# Side-chain swaps in a nanobody against a Paenibacillus antibiotic biosynthesis monooxygenase

The surface covered by the binder consists of a short helix, the loops at either end of it, and a proline-containing stretch from near the target's C-terminus. It mixes small and nonpolar side chains with long polar ones. The target is an antibiotic biosynthesis monooxygenase from Paenibacillus, possibly a single domain of it, and the binder is a 116-residue nanobody. All structures and binding outcomes described here were computed, and none was measured.

Target sequence: MYIEMLTIVVQEGFAEQVAARFTAPAEVEKAEGFLDLSVMAKRPSKGEQEVIVMIRWSSEAHWKAWEVSEPHLEGHRRERERGKPPFVVSSKSAVYAVHATKGPAGAE

Starting nanobody: EVQLVESGGGQVETGGSLRLSCQASGSIKNILNMAWFRQRPGKEREFVATIFLAKPTTTYGSSVKGRFTISRDNAKSTVYLQMNSLKPEDTAVYYCYASLKIDDSWGQGTQVTVSS

Modelled complex:
């Protein structure tokens, strides 16, 4: 399993808008190996709020295939033309290989 | 769709006050919050203030907190920005902004000039 994490800091009040934009129907959910997408918001602090978009992929190969795909590249071209949304303070991305997973205690 | 019309810009001396207005029209029930942004000469747009329409909550940019107050008309989709103790650094084009779930809308902007 391979995880892509987008860390997006927004002006307080815009976390729902980030969630709506990333959960709107899109090409990424059609990609082979896409497992799910979760949007998480940290409690606001000092007028800002951290939002995490976590995308789970079956494998690094599936994530790589998406990264070079035409739907993904087209999405990036449109984003560059439109520019950063005005409520975004900063953003960064990182990818992680999952080395270990633990299930709930007492599960049979 | 939402349209935004700003008014109230102009020239004022340092220490003076101005009140900006922004009236929203169209599908205004879809608006989550309204905000003011500004673009100072040679700079990118920066956040000034926002007001949440479902709650009476406001948030301000650090450079304007304590000097600017955002408010709204209860019965109308009009938002105001009261700007007090103005400084030359507040000279900018001020833009009204409306946030919807998926989309947003911008006004055309109104010039505020603060003379020394």
């Amino acid at each position: 399993m391979y995880i892509e994490m987008l860390t997006i800091v927004v002006q307080e009040g815009f976390a729902e808008q980030v969630a709506a934009r990333f959960t709107a129907p899109a090409e990424v959910e059609k990609a082979e190996g896409f497992l799910d997408l979760s949007v998480m918001a940290k409690r606001p602090s000092k007028g800002e709020q951290e939002v995490i978009v976590m995308i789970r992929w079956s494998s690094e190969a599936h994530w790589k295939a998406w990264e070079v795909s035409e739907p993904h590249l087209e999405g990036h071209r449109r984003e560059r033309e439109r520019g950063k949304p005005p409520f975004v303070v900063s953003s960064k991305s990182a990818v992680y290989a999952v080395h270990a997973t633990k299930g709930p205690a007492g599960a049979e | 769709e939402v349209q935004l019309v700003e008014s109230g810009g102009g020239q004022v001396e340092t220490g003076g006050s101005l009140r900006l207005s922004c009236q929203a029209s169209g599908s205004i029930k879809n608006i989550l919050n309204m905000a003011w942004f500004r673009q100072r000469p040679g700079k990118e747009r920066e956040f000034v203030a926002t007001i949440f329409l479902a709650k009476p909550t406001t948030t301000y940019g650090s450079s304007v907190k304590g000097r600017f107050t955002i408010s709204r008309d209860n019965a109308k989709s009009t938002v105001y920005l009261q700007m007090n103790s103005l400084k030359p650094e507040d000279t900018a084009v001020y833009y009204c902004y409306a946030s919807l779930k998926i989309d947003d809308s911008w006004g055309q902007g109104t010039q505020v000039t603060v003379s020394s």

Residues are numbered sequentially along each chain, without an antibody numbering scheme, and CDR1 to CDR3 are the nanobody's variable loops. Every swap was made in the nanobody. Each trial was built on and compared with the working design, meaning the best one up to that point. At first this was the starting nanobody, which could not be placed reliably on the target.

## Trial 1: I102Y

I102Y was predicted to be harmless, with no clear benefit. It replaced a branched aliphatic side chain in CDR3 with a larger aromatic one. Neither version had a dependable placement on the target, so no contacts could be compared, and Ile102 was retained.

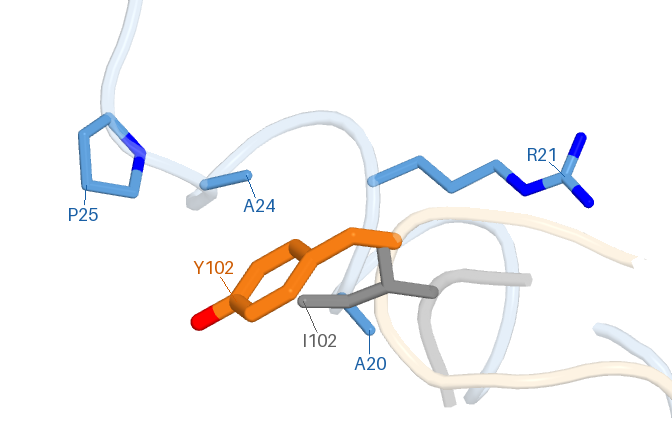
I102Y is shown with the old side chain in gray, the new one in orange, and target Ala20, Arg21, Ala24 and Pro25 in blue. Throughout, dashed lines are the polar contacts of just the one model drawn; the text follows the consensus of the predictions, so the two can differ.

## Trial 2: N33V/F52L/Y97K/D103W

The predicted effect of N33V/F52L/Y97K/D103W was negative. The swaps touched all three CDRs, removing the aromatic rings at 52 and 97 and making positions 33 and 103 hydrophobic. With the complex uncertain before and after, the decline could not be traced to any one of them.

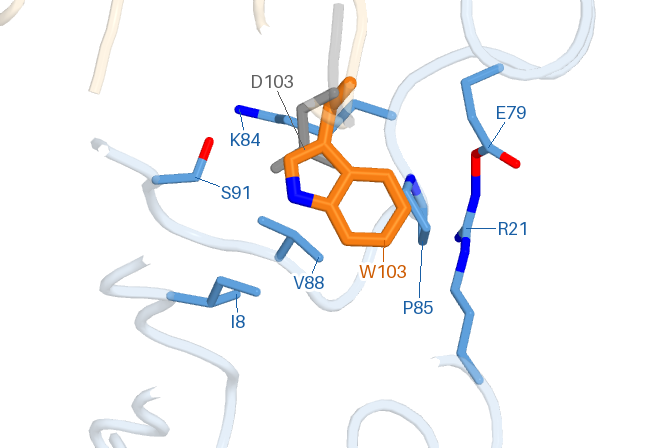
D103W is shown with target residues including Arg21, Glu79, Lys84 and Pro85, with the old binder laid onto the new pose.

## Trial 3: L32T/Y97W/L100A/D103P

L32T/Y97W/L100A/D103P was predicted to be harmful. Leucines in CDR1 and CDR3 were shortened, the ring at 97 was enlarged, and a proline constrained the CDR3 backbone. The variant remained poorly located on the target, leaving no contacts to account for the result.

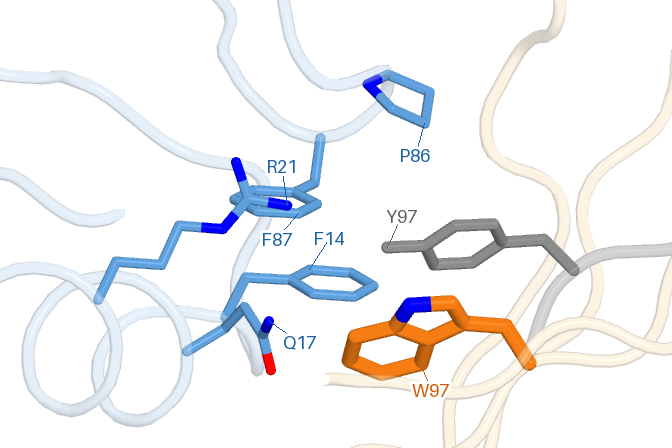
Y97W is shown with target Phe14, Gln17, Arg21, Pro86 and Phe87.

## Trial 4: N33D/T50S/F52L/T59S

Together, N33D/T50S/F52L/T59S had a negative predicted effect. CDR1 gained an acidic group, while three CDR2 side chains became smaller. No credible binding arrangement emerged, and the costs of the charge and the lost bulk could not be separated.

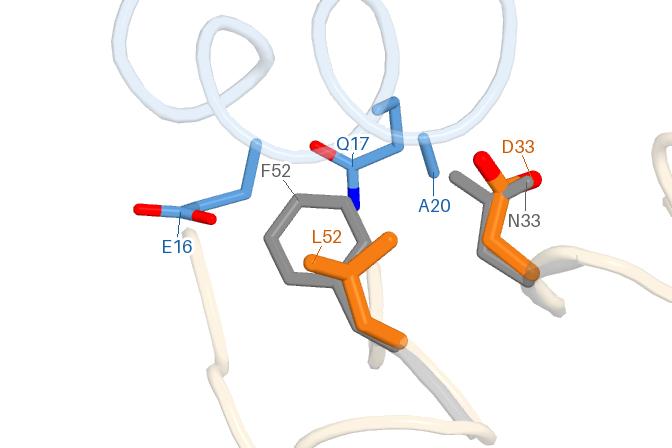
F52L and N33D are shown with target Glu16, Gln17 and Ala20, with the old binder laid onto the new pose.

## Trial 5: T50K

T50K on its own was predicted to be harmful. A compact threonine at the base of CDR2 became a long, positively charged lysine. The position may have lacked room for it, although the model was too uncertain to show this.

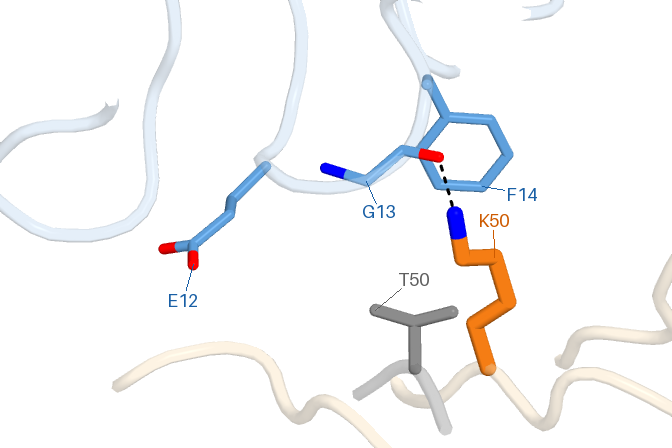
T50K is shown with target Glu12, Gly13 and Phe14.

## Trial 6: L32K/N33M/F52T/D103N

For L32K/N33M/F52T/D103N, the predicted effect was negative. The set traded hydrophobic side chains at 32 and 52 for polar ones, did the reverse at 33, and removed a negative charge from CDR3. The interface was still undefined, so the cause remained open and the starting nanobody stayed the working design.

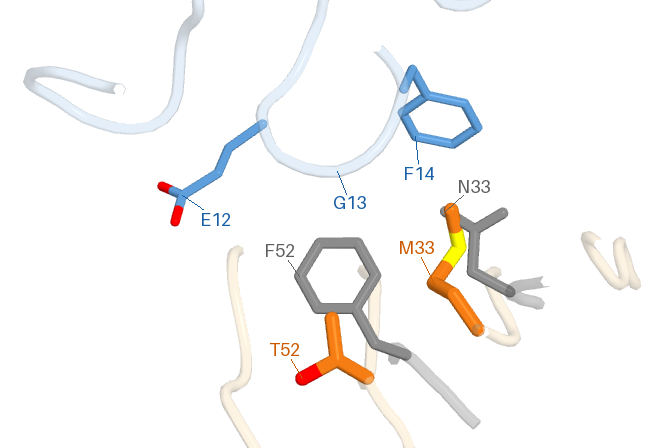
N33M and F52T are shown with target Glu12, Gly13 and Phe14.

## Trial 7: I102M

I102M was predicted to be neutral. Methionine kept this CDR3 position hydrophobic while making it more flexible. Like tyrosine in trial 1, it did not settle the nanobody on the target and was not adopted.

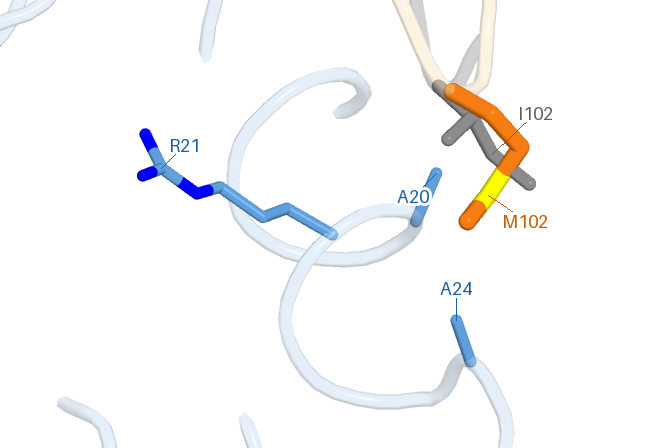
I102M is shown with target Ala20, Arg21 and Ala24.

## Trial 8: Y97L

Y97L was predicted to be harmful. Leucine preserved nonpolar character at the start of CDR3 but gave up the flat ring and its hydroxyl. This suggested that hydrophobicity alone was insufficient there, though no trustworthy contacts were available to confirm it.

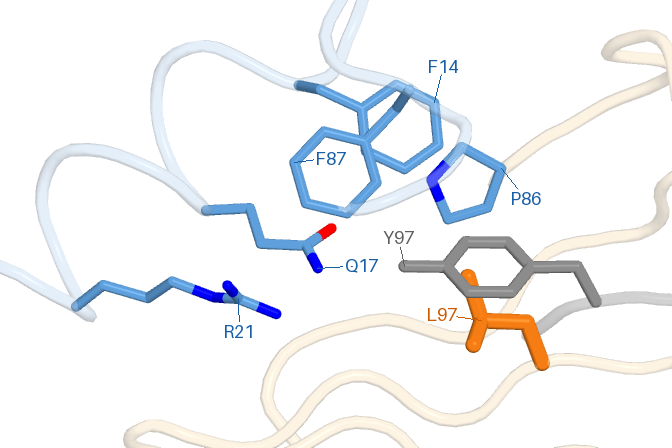
Y97L is shown with target Phe14, Gln17, Arg21, Pro86 and Phe87.

## Trial 9: N33G/T59P/S99G/L100G

The combination N33G/T59P/S99G/L100G had a negative predicted effect. The glycines removed side chains from CDR1 and CDR3 and probably loosened those loops, while proline restricted CDR2. Any of these could have contributed, since the complex again lacked a reliable geometry.

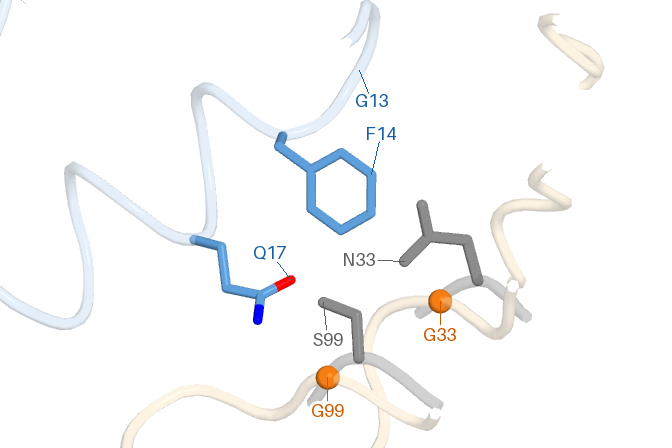
S99G and N33G are shown with target Gly13, Phe14 and Gln17.

## Trial 10: N33H

With N33H, the predicted effect was negative. Histidine can form hydrogen bonds, as asparagine does, but presents them from a bulkier ring. The result pointed to a preference for the small amide in CDR1, without a well-defined interface to show why.

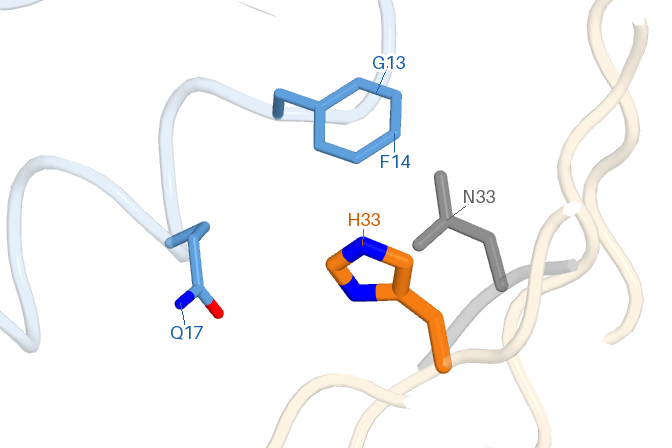
N33H is shown with target Gly13, Phe14 and Gln17.

## Trial 11: K101L

K101L was predicted to be very helpful, and the variant became the working design. With lysine at this CDR3 position, the nanobody had found no definite site. Leu101 lay against target Ala20, Arg21 and Ala24, and also formed a backbone hydrogen bond to Arg21.

The two alanines and the aliphatic stem of the arginine offered a largely nonpolar surface. Leucine probably suited it by burying carbon there, whereas lysine would have brought a positive charge close to that of Arg21.

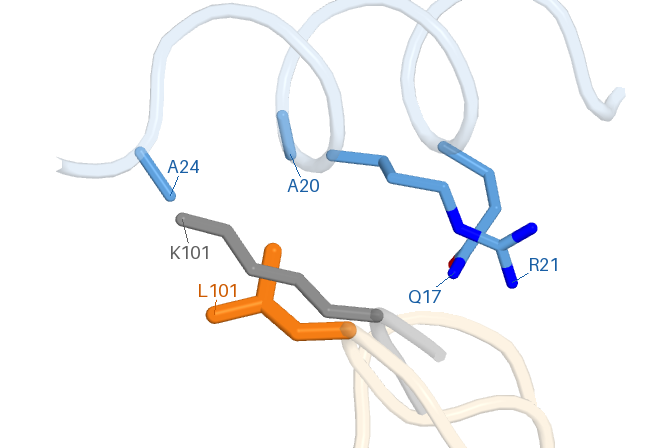
K101L is shown with target Gln17, Ala20, Arg21 and Ala24, with the old binder laid onto the new pose.

## Trial 12: L101V

The predicted effect of L101V was strongly negative. Val101 kept the backbone hydrogen bond to target Arg21 but lost leucine's packing against Ala20, Arg21 and Ala24. The neighbouring binder residue, Ile102, also stopped resting against target Arg82. Valine is shorter than leucine and, with the rest of this design unchanged, apparently could not reach across the patch. Leu101 was kept.

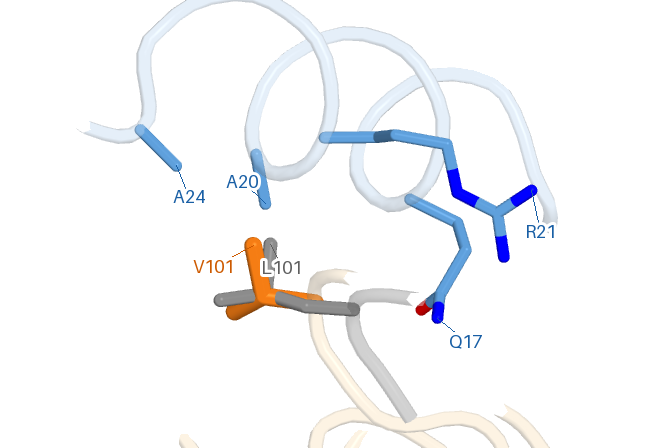
L101V is shown with target Gln17, Ala20, Arg21 and Ala24.

## Trial 13: L100H

L100H was predicted to be very harmful. Leu100 in CDR3 had made a backbone hydrogen bond to target Gln17, and with histidine the nanobody no longer had a reliable placement. That contact did not explain the loss, because histidine has the same backbone groups. The leucine side chain may have helped to hold the loop in shape.

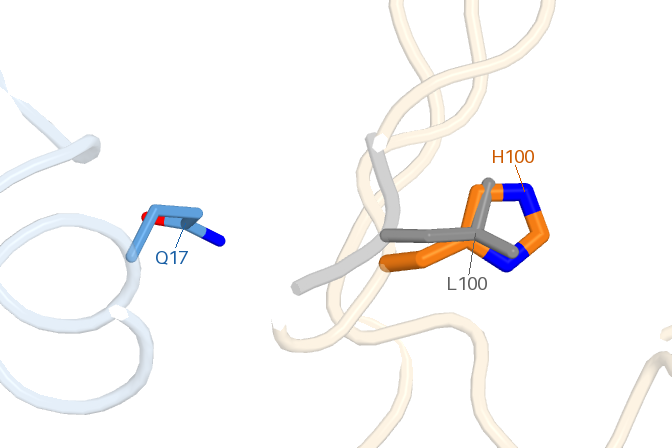
L100H is shown with target Gln17.

## Trial 14: I102Y

I102Y was predicted to be helpful and was carried into the working design. Ile102 had leaned on target Arg82 and formed a backbone hydrogen bond to it. Tyr102 preserved that bond while its side chain lay against target Arg21 instead.

An aromatic ring can make broad contact with an arginine side chain, which may explain the gain. The same swap had been neutral in trial 1, so its benefit appeared to depend on an interface already established with Leu101.

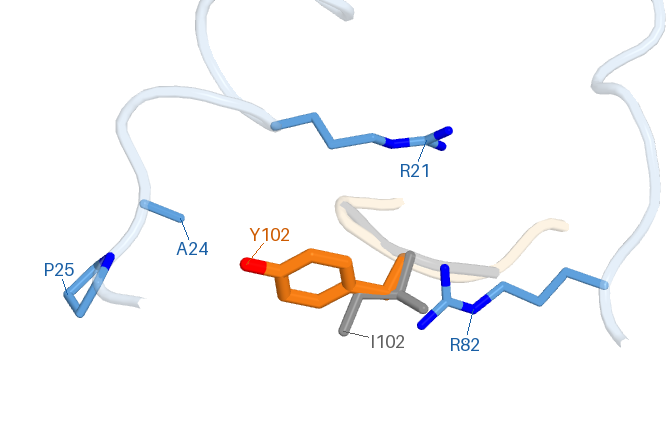
I102Y is shown with target Arg21, Ala24, Pro25 and Arg82.

## Trial 15: N33D/T57K/Y97L/L101Q

N33D/T57K/Y97L/L101Q had a strongly negative predicted effect, and the defined complex was lost. In the working design, binder Asn33 had hydrogen-bonded to the backbone of target Gly13 and touched Phe14. Tyr97 had covered target Pro86 and Phe87, Leu101 had occupied the patch formed by Ala20, Arg21 and Ala24, and Thr57 in CDR2 had only grazed Glu16.

Several explanations were plausible. Aspartate lacks asparagine's side-chain hydrogen-bond donor, leucine lacks a ring to lay against proline, and glutamine is polar for a nonpolar patch. The trial did not distinguish among them.

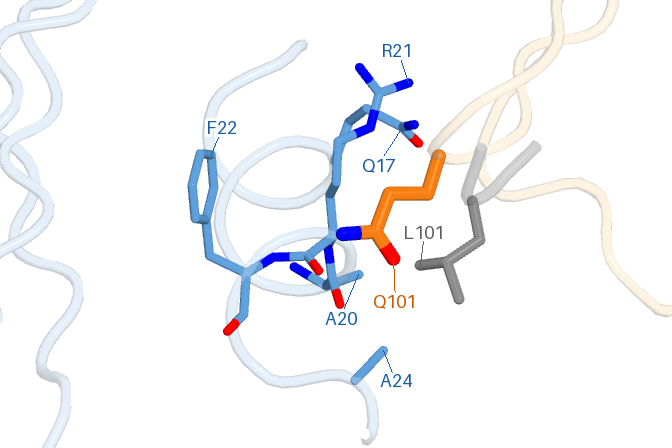
L101Q is shown with target Gln17, Ala20, Arg21, Phe22 and Ala24, with the variant laid onto the earlier design's pose.

## Trial 16: F52L

F52L was predicted to be harmful, so Phe52 stayed. Both side chains at this CDR2 position sat against target Glu16, but with leucine, binder Thr59 lost its contact with target Gly13. The smaller side chain may have altered how CDR2 was seated in this design, an indirect cost that its own contact would not reveal.

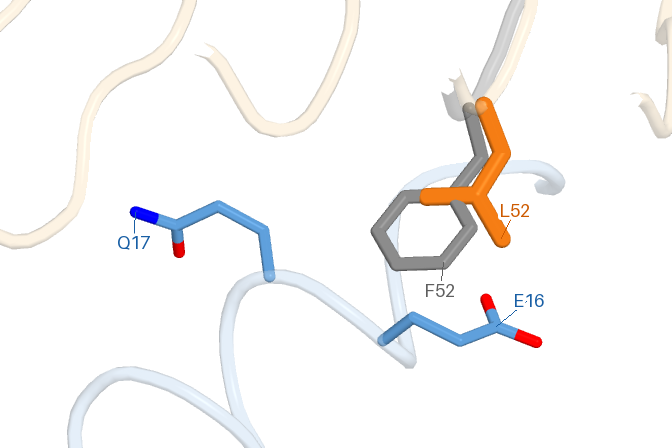
F52L is shown with target Glu16 and Gln17.

## Trial 17: N30R

N30R was predicted to be harmless and was not retained. Neither asparagine nor arginine at this CDR1 position made a persistent contact with the target. The added length and charge were presumably accommodated outside the interface.

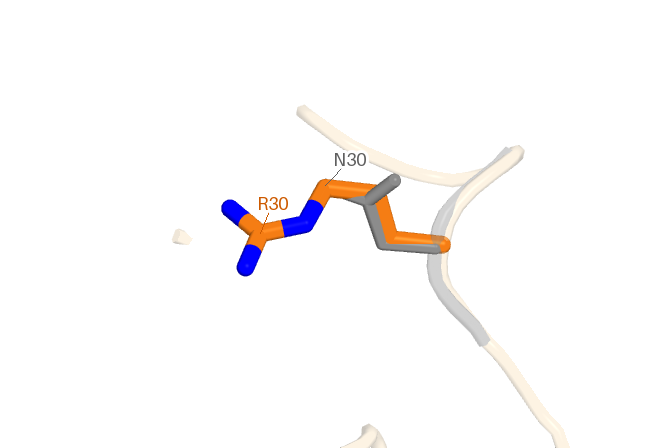
N30R is shown with no target residue close enough to be drawn.

## Trial 18: L32W/Y97F/L100I/L101Y

For L32W/Y97F/L100I/L101Y, the predicted effect was strongly negative, and the variant could not be positioned with confidence. Binder Leu32 had rested against target Gln17, and Leu101 against Ala20, Arg21 and Ala24, so large rings at these positions may have crowded the helix. The set also removed the hydroxyl from Tyr97, beside target Pro86 and Phe87, and changed the branching of Leu100, whose backbone had bonded to Gln17. No single swap could be held responsible.

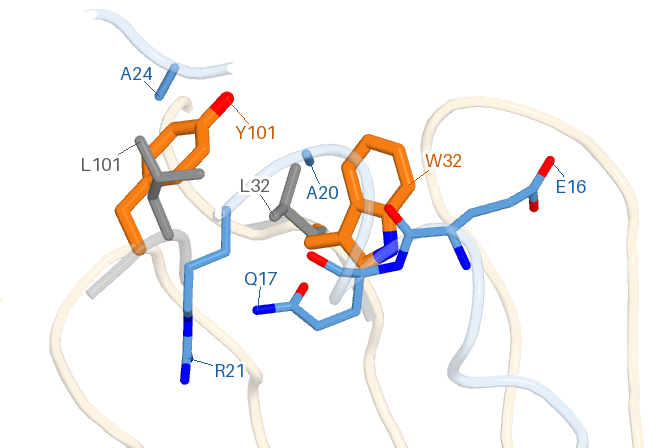
L101Y and L32W are shown with target Glu16, Gln17, Ala20, Arg21 and Ala24, with the variant laid onto the earlier design's pose.

## Trial 19: L32I/F52L/S99A/L101V

L32I/F52L/S99A/L101V was predicted to be helpful, and all four swaps entered the working design. Ile32 kept leucine's contact with target Gln17 and extended to Ala20, while Leu52 stayed against Glu16. Ala99 gave up serine's hydrogen bond to Gln17 and only brushed Gln17 and Phe87. Val101 touched Ala20, and its backbone hydrogen bond went to Gln17 in place of Arg21. Binder Tyr102 gained a contact with Ala24, which Leu101 had previously covered.

L101V and F52L had each been predicted to be harmful alone, although L101V had been tested before Tyr102 was present. Here, Ile32 and Tyr102 may have shared the surface that the shorter valine could not span. The gain could be credited only to the combination.

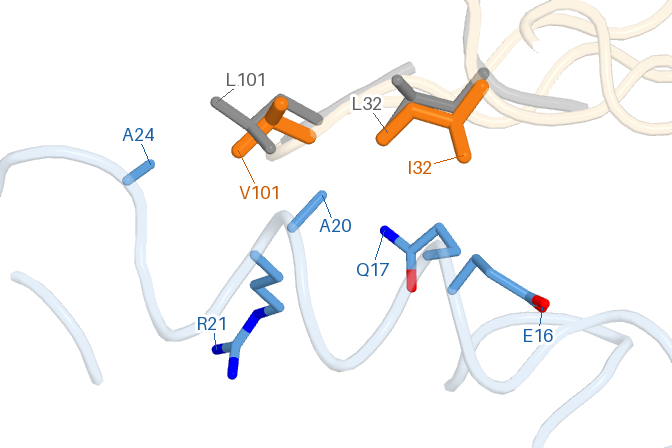
L101V and L32I are shown with target Glu16, Gln17, Ala20, Arg21 and Ala24.

## The resulting design

The best design overall came from trial 19 and differed from the start by L32I/F52L/S99A/K101V/I102Y. Its interface was modelled with confidence, and its predicted binding was far better than that of the starting nanobody.

Final nanobody: EVQLVESGGGQVETGGSLRLSCQASGSIKNIINMAWFRQRPGKEREFVATILLAKPTTTYGSSVKGRFTISRDNAKSTVYLQMNSLKPEDTAVYYCYAALVYDDSWGQGTQVTVSS

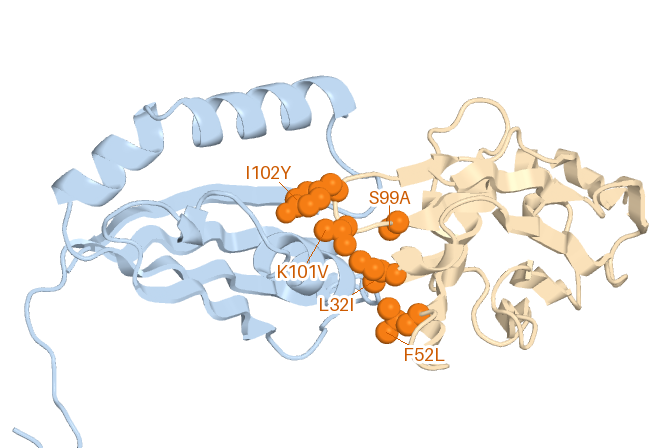
The whole final complex is shown with the target in pale blue, the binder in pale orange, and side chains that differ from the start as orange spheres.

## What the target wants from a binder

The predictions favored nonpolar coverage of target Ala20, Arg21 and Ala24. Binder position 101 did best with an aliphatic side chain: leucine gave the large gain over lysine, while valine served only in the company of Ile32, Leu52, Ala99 and Tyr102. Once the nanobody was seated, tyrosine was preferred to isoleucine at 102, where it finally covered Arg21 and Ala24 and kept a backbone hydrogen bond to Arg82. Ile32 completed the packing at Gln17 and Ala20, and residues 100 and 101 made backbone hydrogen bonds to Gln17.

At target Gly13 and Phe14, the predictions favored the small polar side chains of binder Asn33 and Thr50. Nearby, binder Thr59 met Glu12, framework Phe47 met Gln11 and Phe14, and a hydrophobic residue at 52 met Glu16. Target Pro86 was covered by the aromatic side chains of binder Tyr97 and framework Phe37 and Trp106, with Tyr97 also reaching Phe87. The framework positions were never varied.

The predictions argued against lysine at 50 or 101, histidine at 33 or 100, and leucine at 97. They also disfavored shortening 52 or 101 without compensating changes nearby. Large rings at 32 and 101 were suspect but were tested only within a larger set of swaps, and arginine at position 30, away from the interface, offered no predicted benefit.